Editing a minibinder against a Flavobacterium DinB family protein

The target is a DinB family protein from Flavobacterium, possibly a single domain of it, and the binder is a 64-residue miniprotein.

Target sequence: MKEIDELINQLEANIEFENLTDLTISKVAVGWHIDHSLKVLNGVIAVLKNSNPEEYKKKFNLMKELIFLLGFIPRGKAKAPKAVRSFEIITKEDLLSQVATAKKSSTEIQNLNSKSFFKHPHFNDLNLKETLYFLKLHTKHHLKIIDDIKKGSK

Starting binder: GLSEKEIEDIIKKEMREALKKYGEKLRKWYKNFAKGNPGIYSEADIKRIEAVEDDEDDLYALFF

Here is the predicted structure of the unmutated complex.
């Protein structure tokens, strides 16, 4: 909860750098990483809110356990799908609107059932606590990429 | 025990293998996730997801 709010604030603080690129780090600008992070965060919270806790199925998932133990998502290659690399305009106003939505979403999750869940295609069902940890790891993953782009621009 | 780098390498290998084996299913899942969130994902966003190639590196970048 509190940590998710801090991560949303960090994403917001980076909006001013949305056009920065460093192709050795990422094939897309900072703005893409912010937009992607906010959409995943807002979309996953929406799924949690609409889930039926009675349908949650706890299943062992080795890859989930390893990533949660590791405490960060490993980076892939410095690449993004071609479809998202072309002439896409993500405005500062769009990003700020998504930030406002994310801050509201963050306040709404505190009353959810502990078995509210997000059906992850690779990790299986993530309950409320696991989903919040996943969102933390995912957002931090992109914030680290953003930080590296910013450092490389010097 | 396993080092942080060894765990990281195992995760990267397993994720690439999963994306290679199940890439079409995972891309379809992401499209449906986006369609289920129309206030968050626009029609243009959905078209971009649909256009992603079935390449494990591109799919990794899409999911993470």
């Amino acid at each position: 909860m509190k940590e998710i709010d801090e991560l949303i604030n960090q994403l917001e603080a980076n909006i001013e750098f949305e056009n920065l690129t460093d192709l050795t780090i990422s094939k897309v600008a900072v703005g893409w990483h912010i937009d992607h992070s906010l959409k995943v965060l807002n979309g996953v919270i929406a799924v949690l809110k609409n889930s039926n806790p009675e349908e949650y199925k706890k299943k062992f998932n080795l890859m989930k356990e390893l990533i949660f133990l590791l405490g960060f998502i490993p980076r892939g290659k410095a690449k993004a799908p071609k479809a998202v690399r072309s002439f896409e305009i993500i405005t500062k106003e769009d990003l700020l609107s998504q930030v406002a939505t994310a801050k509201k979403s963050s306040t709404e999750i505190q009353n959810l059932n502990s078995k509210s869940f997000f059906k992850h295609p690779h990790f299986n069902d993530l309950n409320l606590k696991e989903t919040l940890y996943f969102l933390k790891l995912h957002t931090k993953h992109h914030l680290k990429i953003i930080d590296d782009i910013k450092k490389g621009s010097k | 025990g396993l080092s942080e780098k060894e765990i990281e390498d195992i995760i990267k290998k397993e994720m690439r293998e999963a994306l290679k084996k199940y890439g079409e299913k995972l891309r379809k899942w992401y499209k449906n996730f986006a369609k289920g969130n129309p206030g968050i994902y626009s029609e243009a966003d959905i078209k971009r997801i649909e256009a992603v190639e079935d390449d494990e590196d591109d799919l990794y970048a899409l999911f993470f």

The binder's first helix lays Ile7 and Ile11 against a nonpolar patch around target Leu66 and Leu70, and farther along sets Trp29 and Phe33 beside target Phe118. The following loop and second helix meet target Lys39, while the third helix runs along the target loop from Pro74 to Pro81. The structures and binding effects described here may be plausible, but all are computed and none is measured.

Each variant is made from, and compared with, the parent sequence, meaning the best design so far. Edited residues always belong to the binder.

1. What happens when Ile10→Ala and Asp45→Phe are made together? Prediction: Computed affinity is much lower. Position 10 gives up a marginal contact with target Leu66. Phe45 cannot keep the aspartate's salt bridge to target Lys39 and only grazes target Glu88. The lost charge pair is a likely cause, although the edits are not separated.

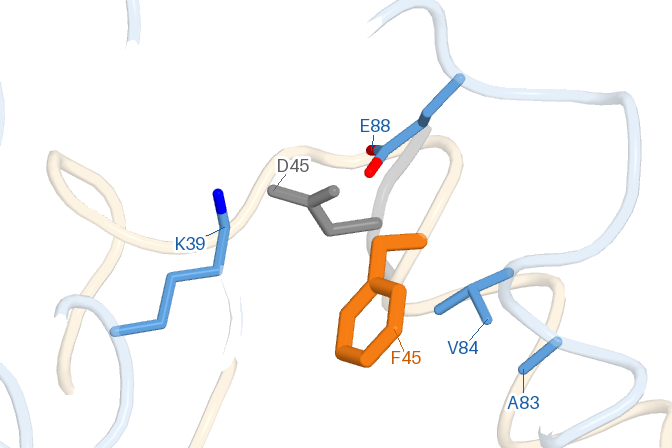
Asp45→Phe is shown with the old side chain in gray, the new one in orange, and target Lys39, Ala83, Val84 and Glu88 in blue. Only one of the repeated predictions is pictured each time, with dashes for its possible hydrogen bonds; the text follows the consensus of the predictions, so the two can differ.

2. How does Asp55→Asn affect binding? Prediction: Expected affinity is about the same, and the edit is not kept. The neutral amide drops this loop residue's salt bridge with target Lys79, suggesting that the pair contributes little.

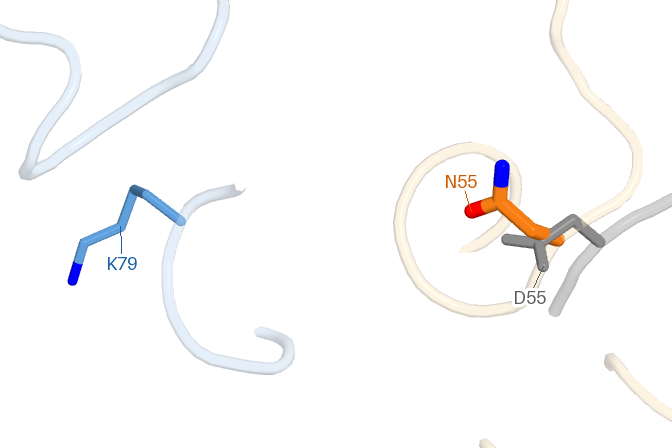
Asp55→Asn is shown with target Lys79.

3. What follows from Phe33→Val in the first helix? Prediction: The variant has lower predicted affinity. The ring spans target Gly43, Val44, Val47 and Phe118, whereas valine reaches only Val47. Valine is also nonpolar but seems too small to cover this surface.

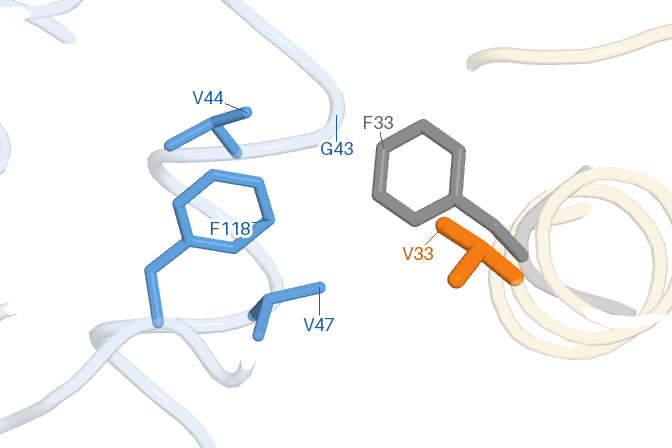
Phe33→Val appears with target Gly43, Val44, Val47 and Phe118.

4. How does the binder respond to Leu26→Tyr with Asn37→Leu? Prediction: Modelled affinity is higher, and both edits enter the parent sequence. In the first helix, Tyr26 keeps leucine's contact with target Pro121 and also rests against target His122, forming a hydrogen bond to it. Leu37, in the loop, touches target Gly43 as asparagine does. Tyrosine's ring and hydroxyl offer an explanation, but either edit could contribute.

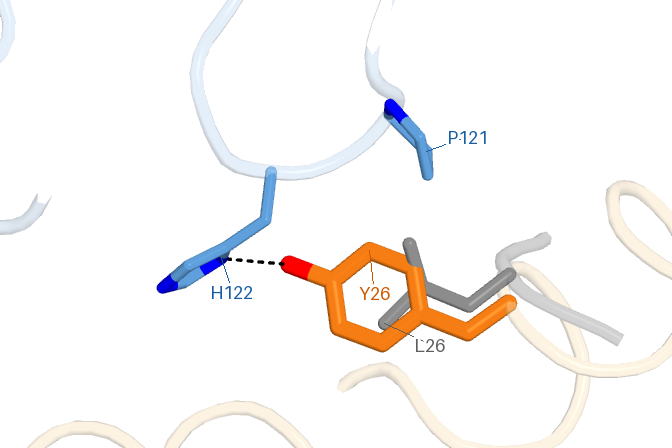
Leu26→Tyr is drawn with target Pro121 and His122.

5. What does Ile7→Met do? Prediction: Computed affinity is essentially unchanged, so isoleucine stays. Methionine retains target Leu70 and trades target Leu66 for Leu69, apparently an even exchange of nonpolar contacts.

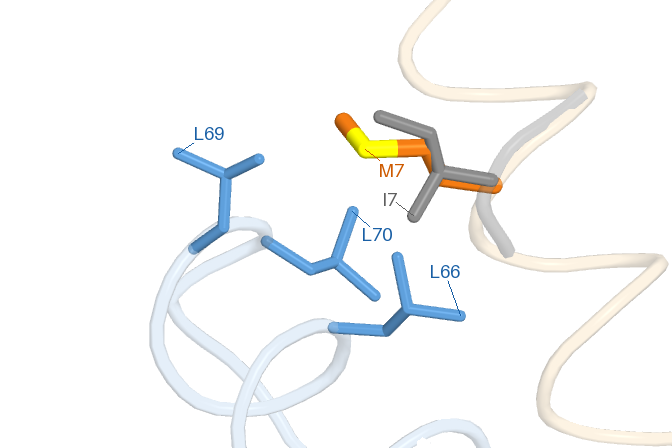
Ile7→Met is shown with target Leu66, Leu69 and Leu70.

6. What comes of pairing Glu8→Asp with Tyr26→Arg? Prediction: The pair gives lower predicted affinity. The shorter Asp8 only skims target Leu70, Phe72 and Pro74, against which glutamate lies. Arg26 loses tyrosine's hold on target Pro121 and His122, including the hydrogen bond. Binder Tyr60 also loses its hydrogen bond to the target Pro74 backbone, so several losses may share the cost.

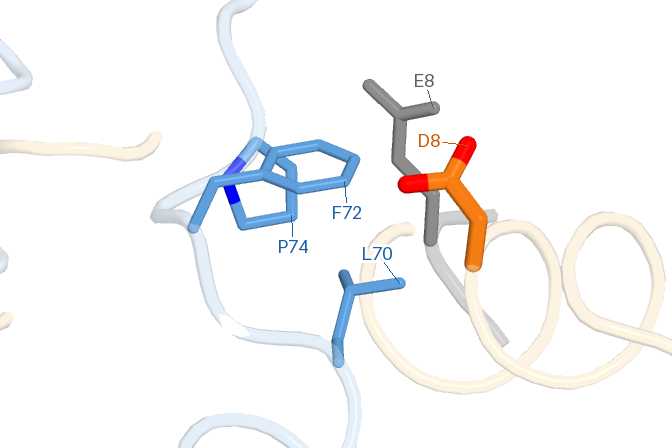
Glu8→Asp appears with target Leu70, Phe72 and Pro74.

7. How does Lys12→Leu in the first helix fare? Prediction: Expected affinity is higher, and Leu12 is carried forward. Both side chains touch target Pro74, but leucine probably suits the nonpolar proline ring better than a charged residue does. Contacts also shift elsewhere, with binder Met15 reaching target Met63 and binder Val52 reaching target Pro81.

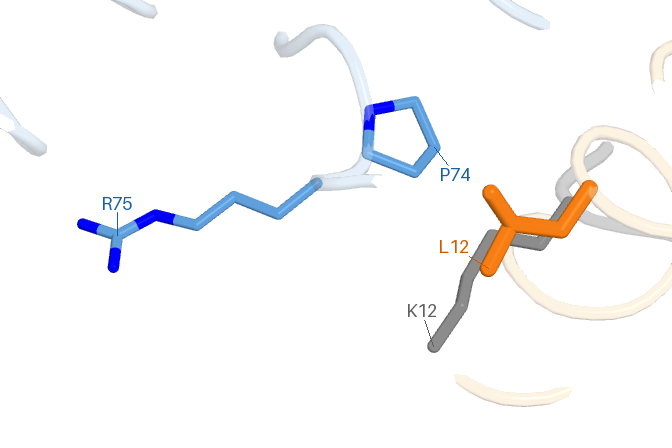
Lys12→Leu is drawn with target Pro74 and Arg75.

8. What is the effect of Leu19→Phe in the same helix? Prediction: This variant has higher modelled affinity and becomes the parent sequence. Neither side chain makes a lasting contact with the target, so the contacts do not explain the gain.

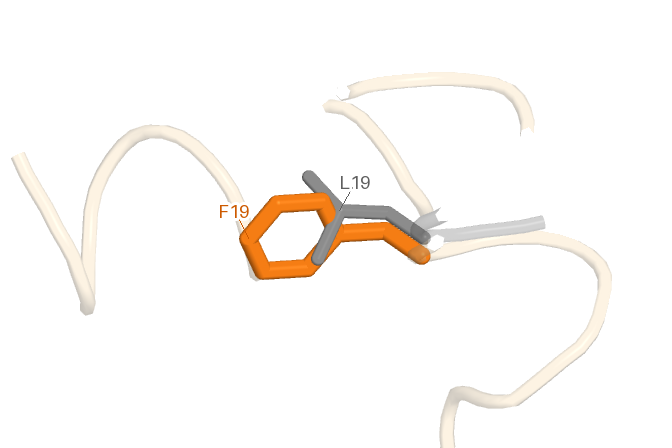
Leu19→Phe is shown with no target residue near enough to draw.

9. What happens with Tyr41→His in the loop after the first helix? Prediction: Computed affinity is lower. Both rings lie against target Lys39, so the contacts here give no clear reason. The larger tyrosine may cover the lysine's hydrocarbon stem better.

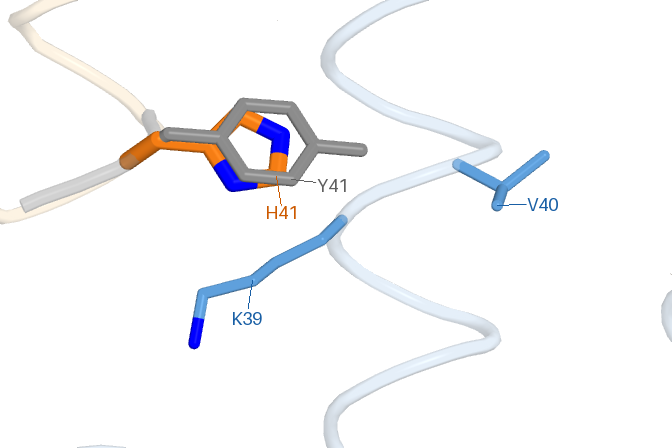
Tyr41→His appears with target Lys39 and Val40.

10. How does Asp57→Tyr in the third helix affect binding? Prediction: It lowers predicted affinity. The side chain's contact moves from target Lys77 to Lys79, and binder Val52 and Asp58 come away from target Pro81. An acid may suit this lysine-bearing loop better, and new salt bridges elsewhere do not appear to compensate.

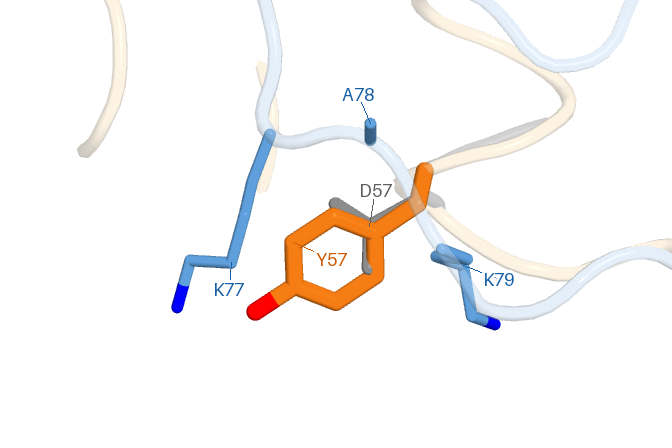
Asp57→Tyr is shown with target Lys77, Ala78 and Lys79.

11. What does Tyr41→Asp do? Prediction: Modelled affinity is much lower. Although an acid could in principle pair with target Lys39, Asp41 loses tyrosine's contact there and finds no other stable partner. Together with the histidine variant, this suggests that the position needs a large ring more than a complementary charge.

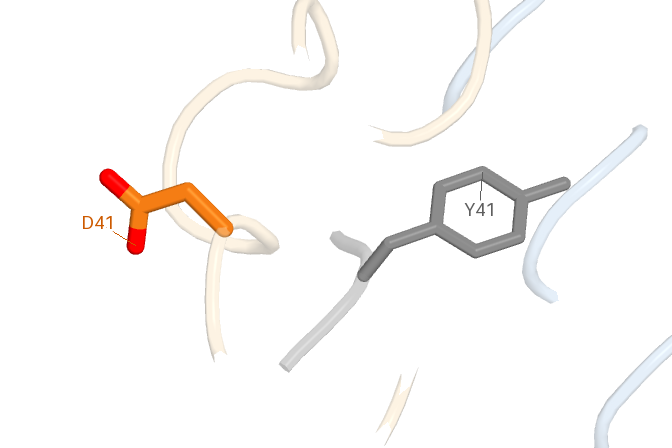
Tyr41→Asp is shown with the old binder laid onto the new pose and no target residue near enough to draw.

12. What follows from Asp45→Lys in the second helix? Prediction: Expected affinity comes out lower. Aspartate pairs with target Lys39 despite sitting near the like-charged target Asp35. Lysine still touches target Lys39 but forms its salt bridges with target Asp35 and Glu88. These seem not to repay the loss of the original pair, or that of the bridge between binder Asp58 and target Lys82.

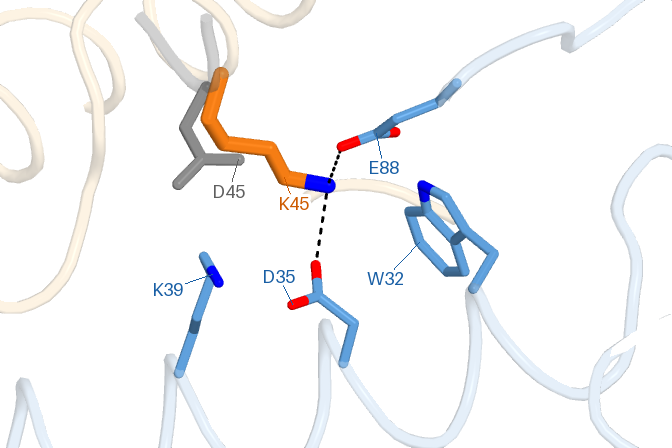
Asp45→Lys is drawn with target Trp32, Asp35, Lys39 and Glu88.

13. How do Asp45→Gln and Phe63→Asn fare together? Prediction: The combination has much lower computed affinity. Gln45 stays against target Lys39 and hydrogen-bonds to target Asp35, but has no charge for a salt bridge. In the third helix, Phe63 rests on target Pro121, whereas the small, polar Asn63 merely brushes that proline and target His122. Either loss could matter.

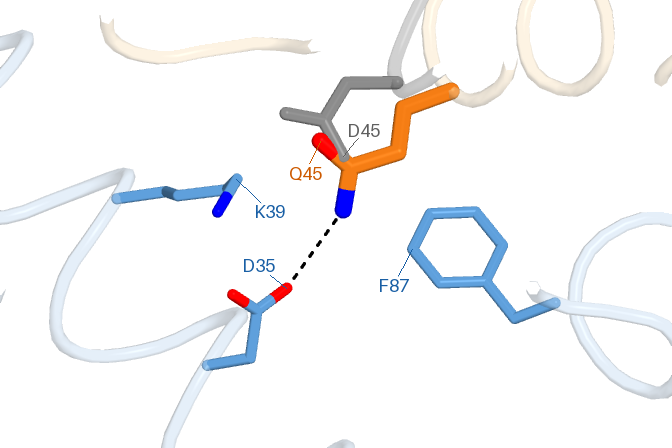
Asp45→Gln appears with target Asp35, Lys39 and Phe87.

14. What is the effect of Phe33→Gln? Prediction: Modelled affinity is lower. The ring in the parent sequence covers target Gly43 and Val47, while glutamine makes only faint contact with target Val47 and Phe118. Taken with the valine variant, this points to a need for both bulk and nonpolar character.

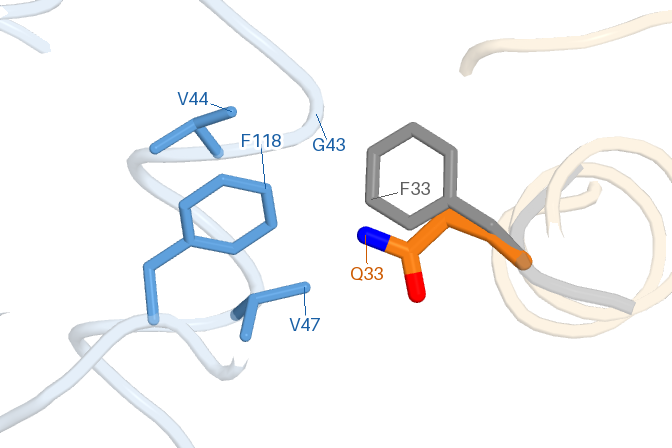
Phe33→Gln is shown with target Gly43, Val44, Val47 and Phe118.

15. How does the binder respond to Glu8→Arg? Prediction: There is little change in predicted affinity, and glutamate stays. Arginine keeps the contact with target Pro74 and gives up target Phe72. The sign of the charge seems unimportant beside these nonpolar residues.

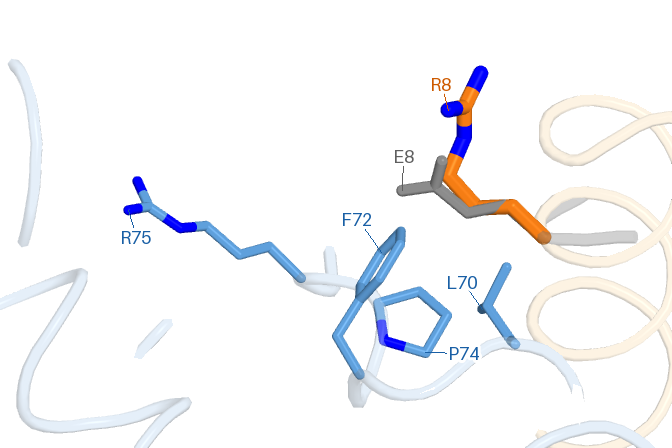
Glu8→Arg is drawn with target Leu70, Phe72, Pro74 and Arg75.

16. What comes of Ile40→Lys with Asp58→Val? Prediction: Expected affinity is much lower. In the loop, Ile40 fits against target Lys39, Asn42 and Gly43, while lysine hardly engages that helix, perhaps repelled by target Lys39. In the third helix, Val58 loses aspartate's contacts with target Pro81 and Lys82, including a salt bridge to that lysine and a hydrogen bond to its backbone. The cost cannot be assigned to either edit alone.

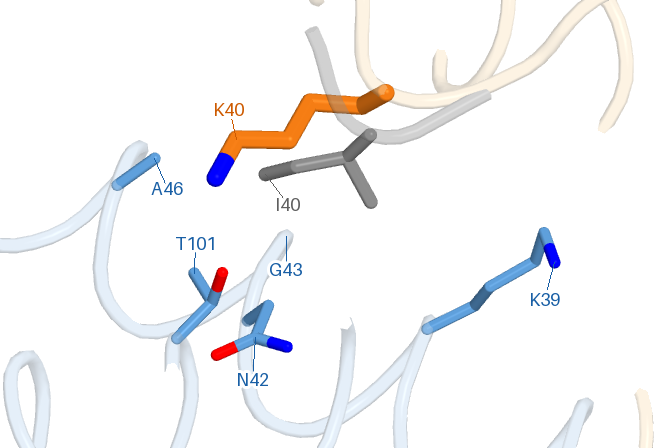
Ile40→Lys appears with target Lys39, Asn42, Gly43, Ala46 and Thr101.

17. What happens when Leu12→Ala accompanies Glu24→Ala? Prediction: The result is lower computed affinity. Ala12 scarcely reaches target Pro74, on which leucine rests, while position 24, also in the first helix, has no regular target partner before or after. Lost bulk at position 12 is the likelier cause, though it is not isolated.

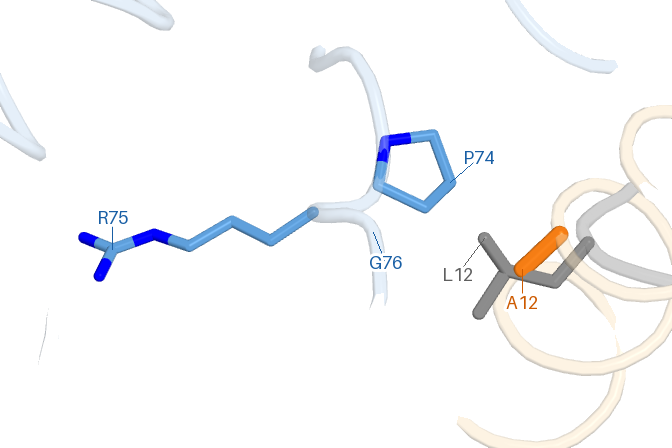
Leu12→Ala is shown with target Pro74, Arg75 and Gly76.

The best design overall carries Lys12→Leu, Leu19→Phe, Leu26→Tyr and Asn37→Leu. Its predicted affinity is much higher than that of the starting binder, and its interface is modelled with confidence.

Final binder: GLSEKEIEDIILKEMREAFKKYGEKYRKWYKNFAKGLPGIYSEADIKRIEAVEDDEDDLYALFF

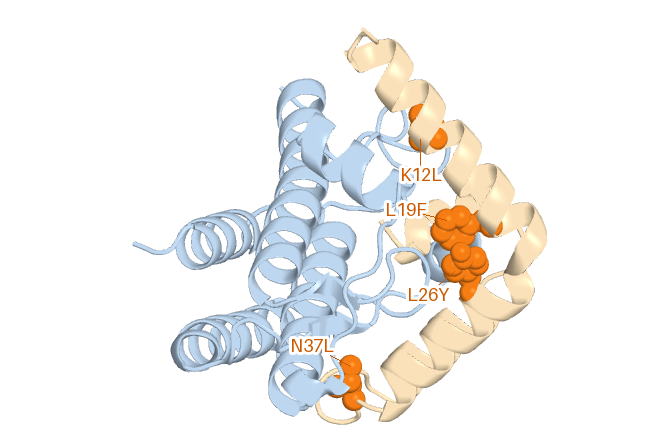
The final complex shows the target in pale blue and the binder in pale orange, with side chains that differ from the start as orange spheres.

Against this target, the predictions favor a first helix with substantial nonpolar and aromatic side chains: leucine at binder position 12 against target Pro74, and phenylalanine at 33 over target Gly43 and Val47. They also favor binder Tyr26, which hydrogen-bonds to target His122, together with binder Leu37, though these are introduced only as a pair. Binder Phe19 helps for reasons the contacts do not reveal.

Around target Lys39, the preferred arrangement is tyrosine at binder position 41 and aspartate at 45, apparently serving the lysine's stem and its charge. Aspartate is also preferred at binder position 57, beside target Lys77. Paired edits give less direct support for keeping binder Ile40 against the target helix, binder Asp58 at target Lys82 and binder Phe63 on target Pro121. Binder positions 7, 8 and 55 tolerate the single edits tried.

The changes to avoid in the binder are smaller or more polar side chains at 12, 33 and 41, and removal of the acids at 45 and 57. The predictions favor keeping close nonpolar contact and the charge pair with target Lys39 over simply adding salt bridges.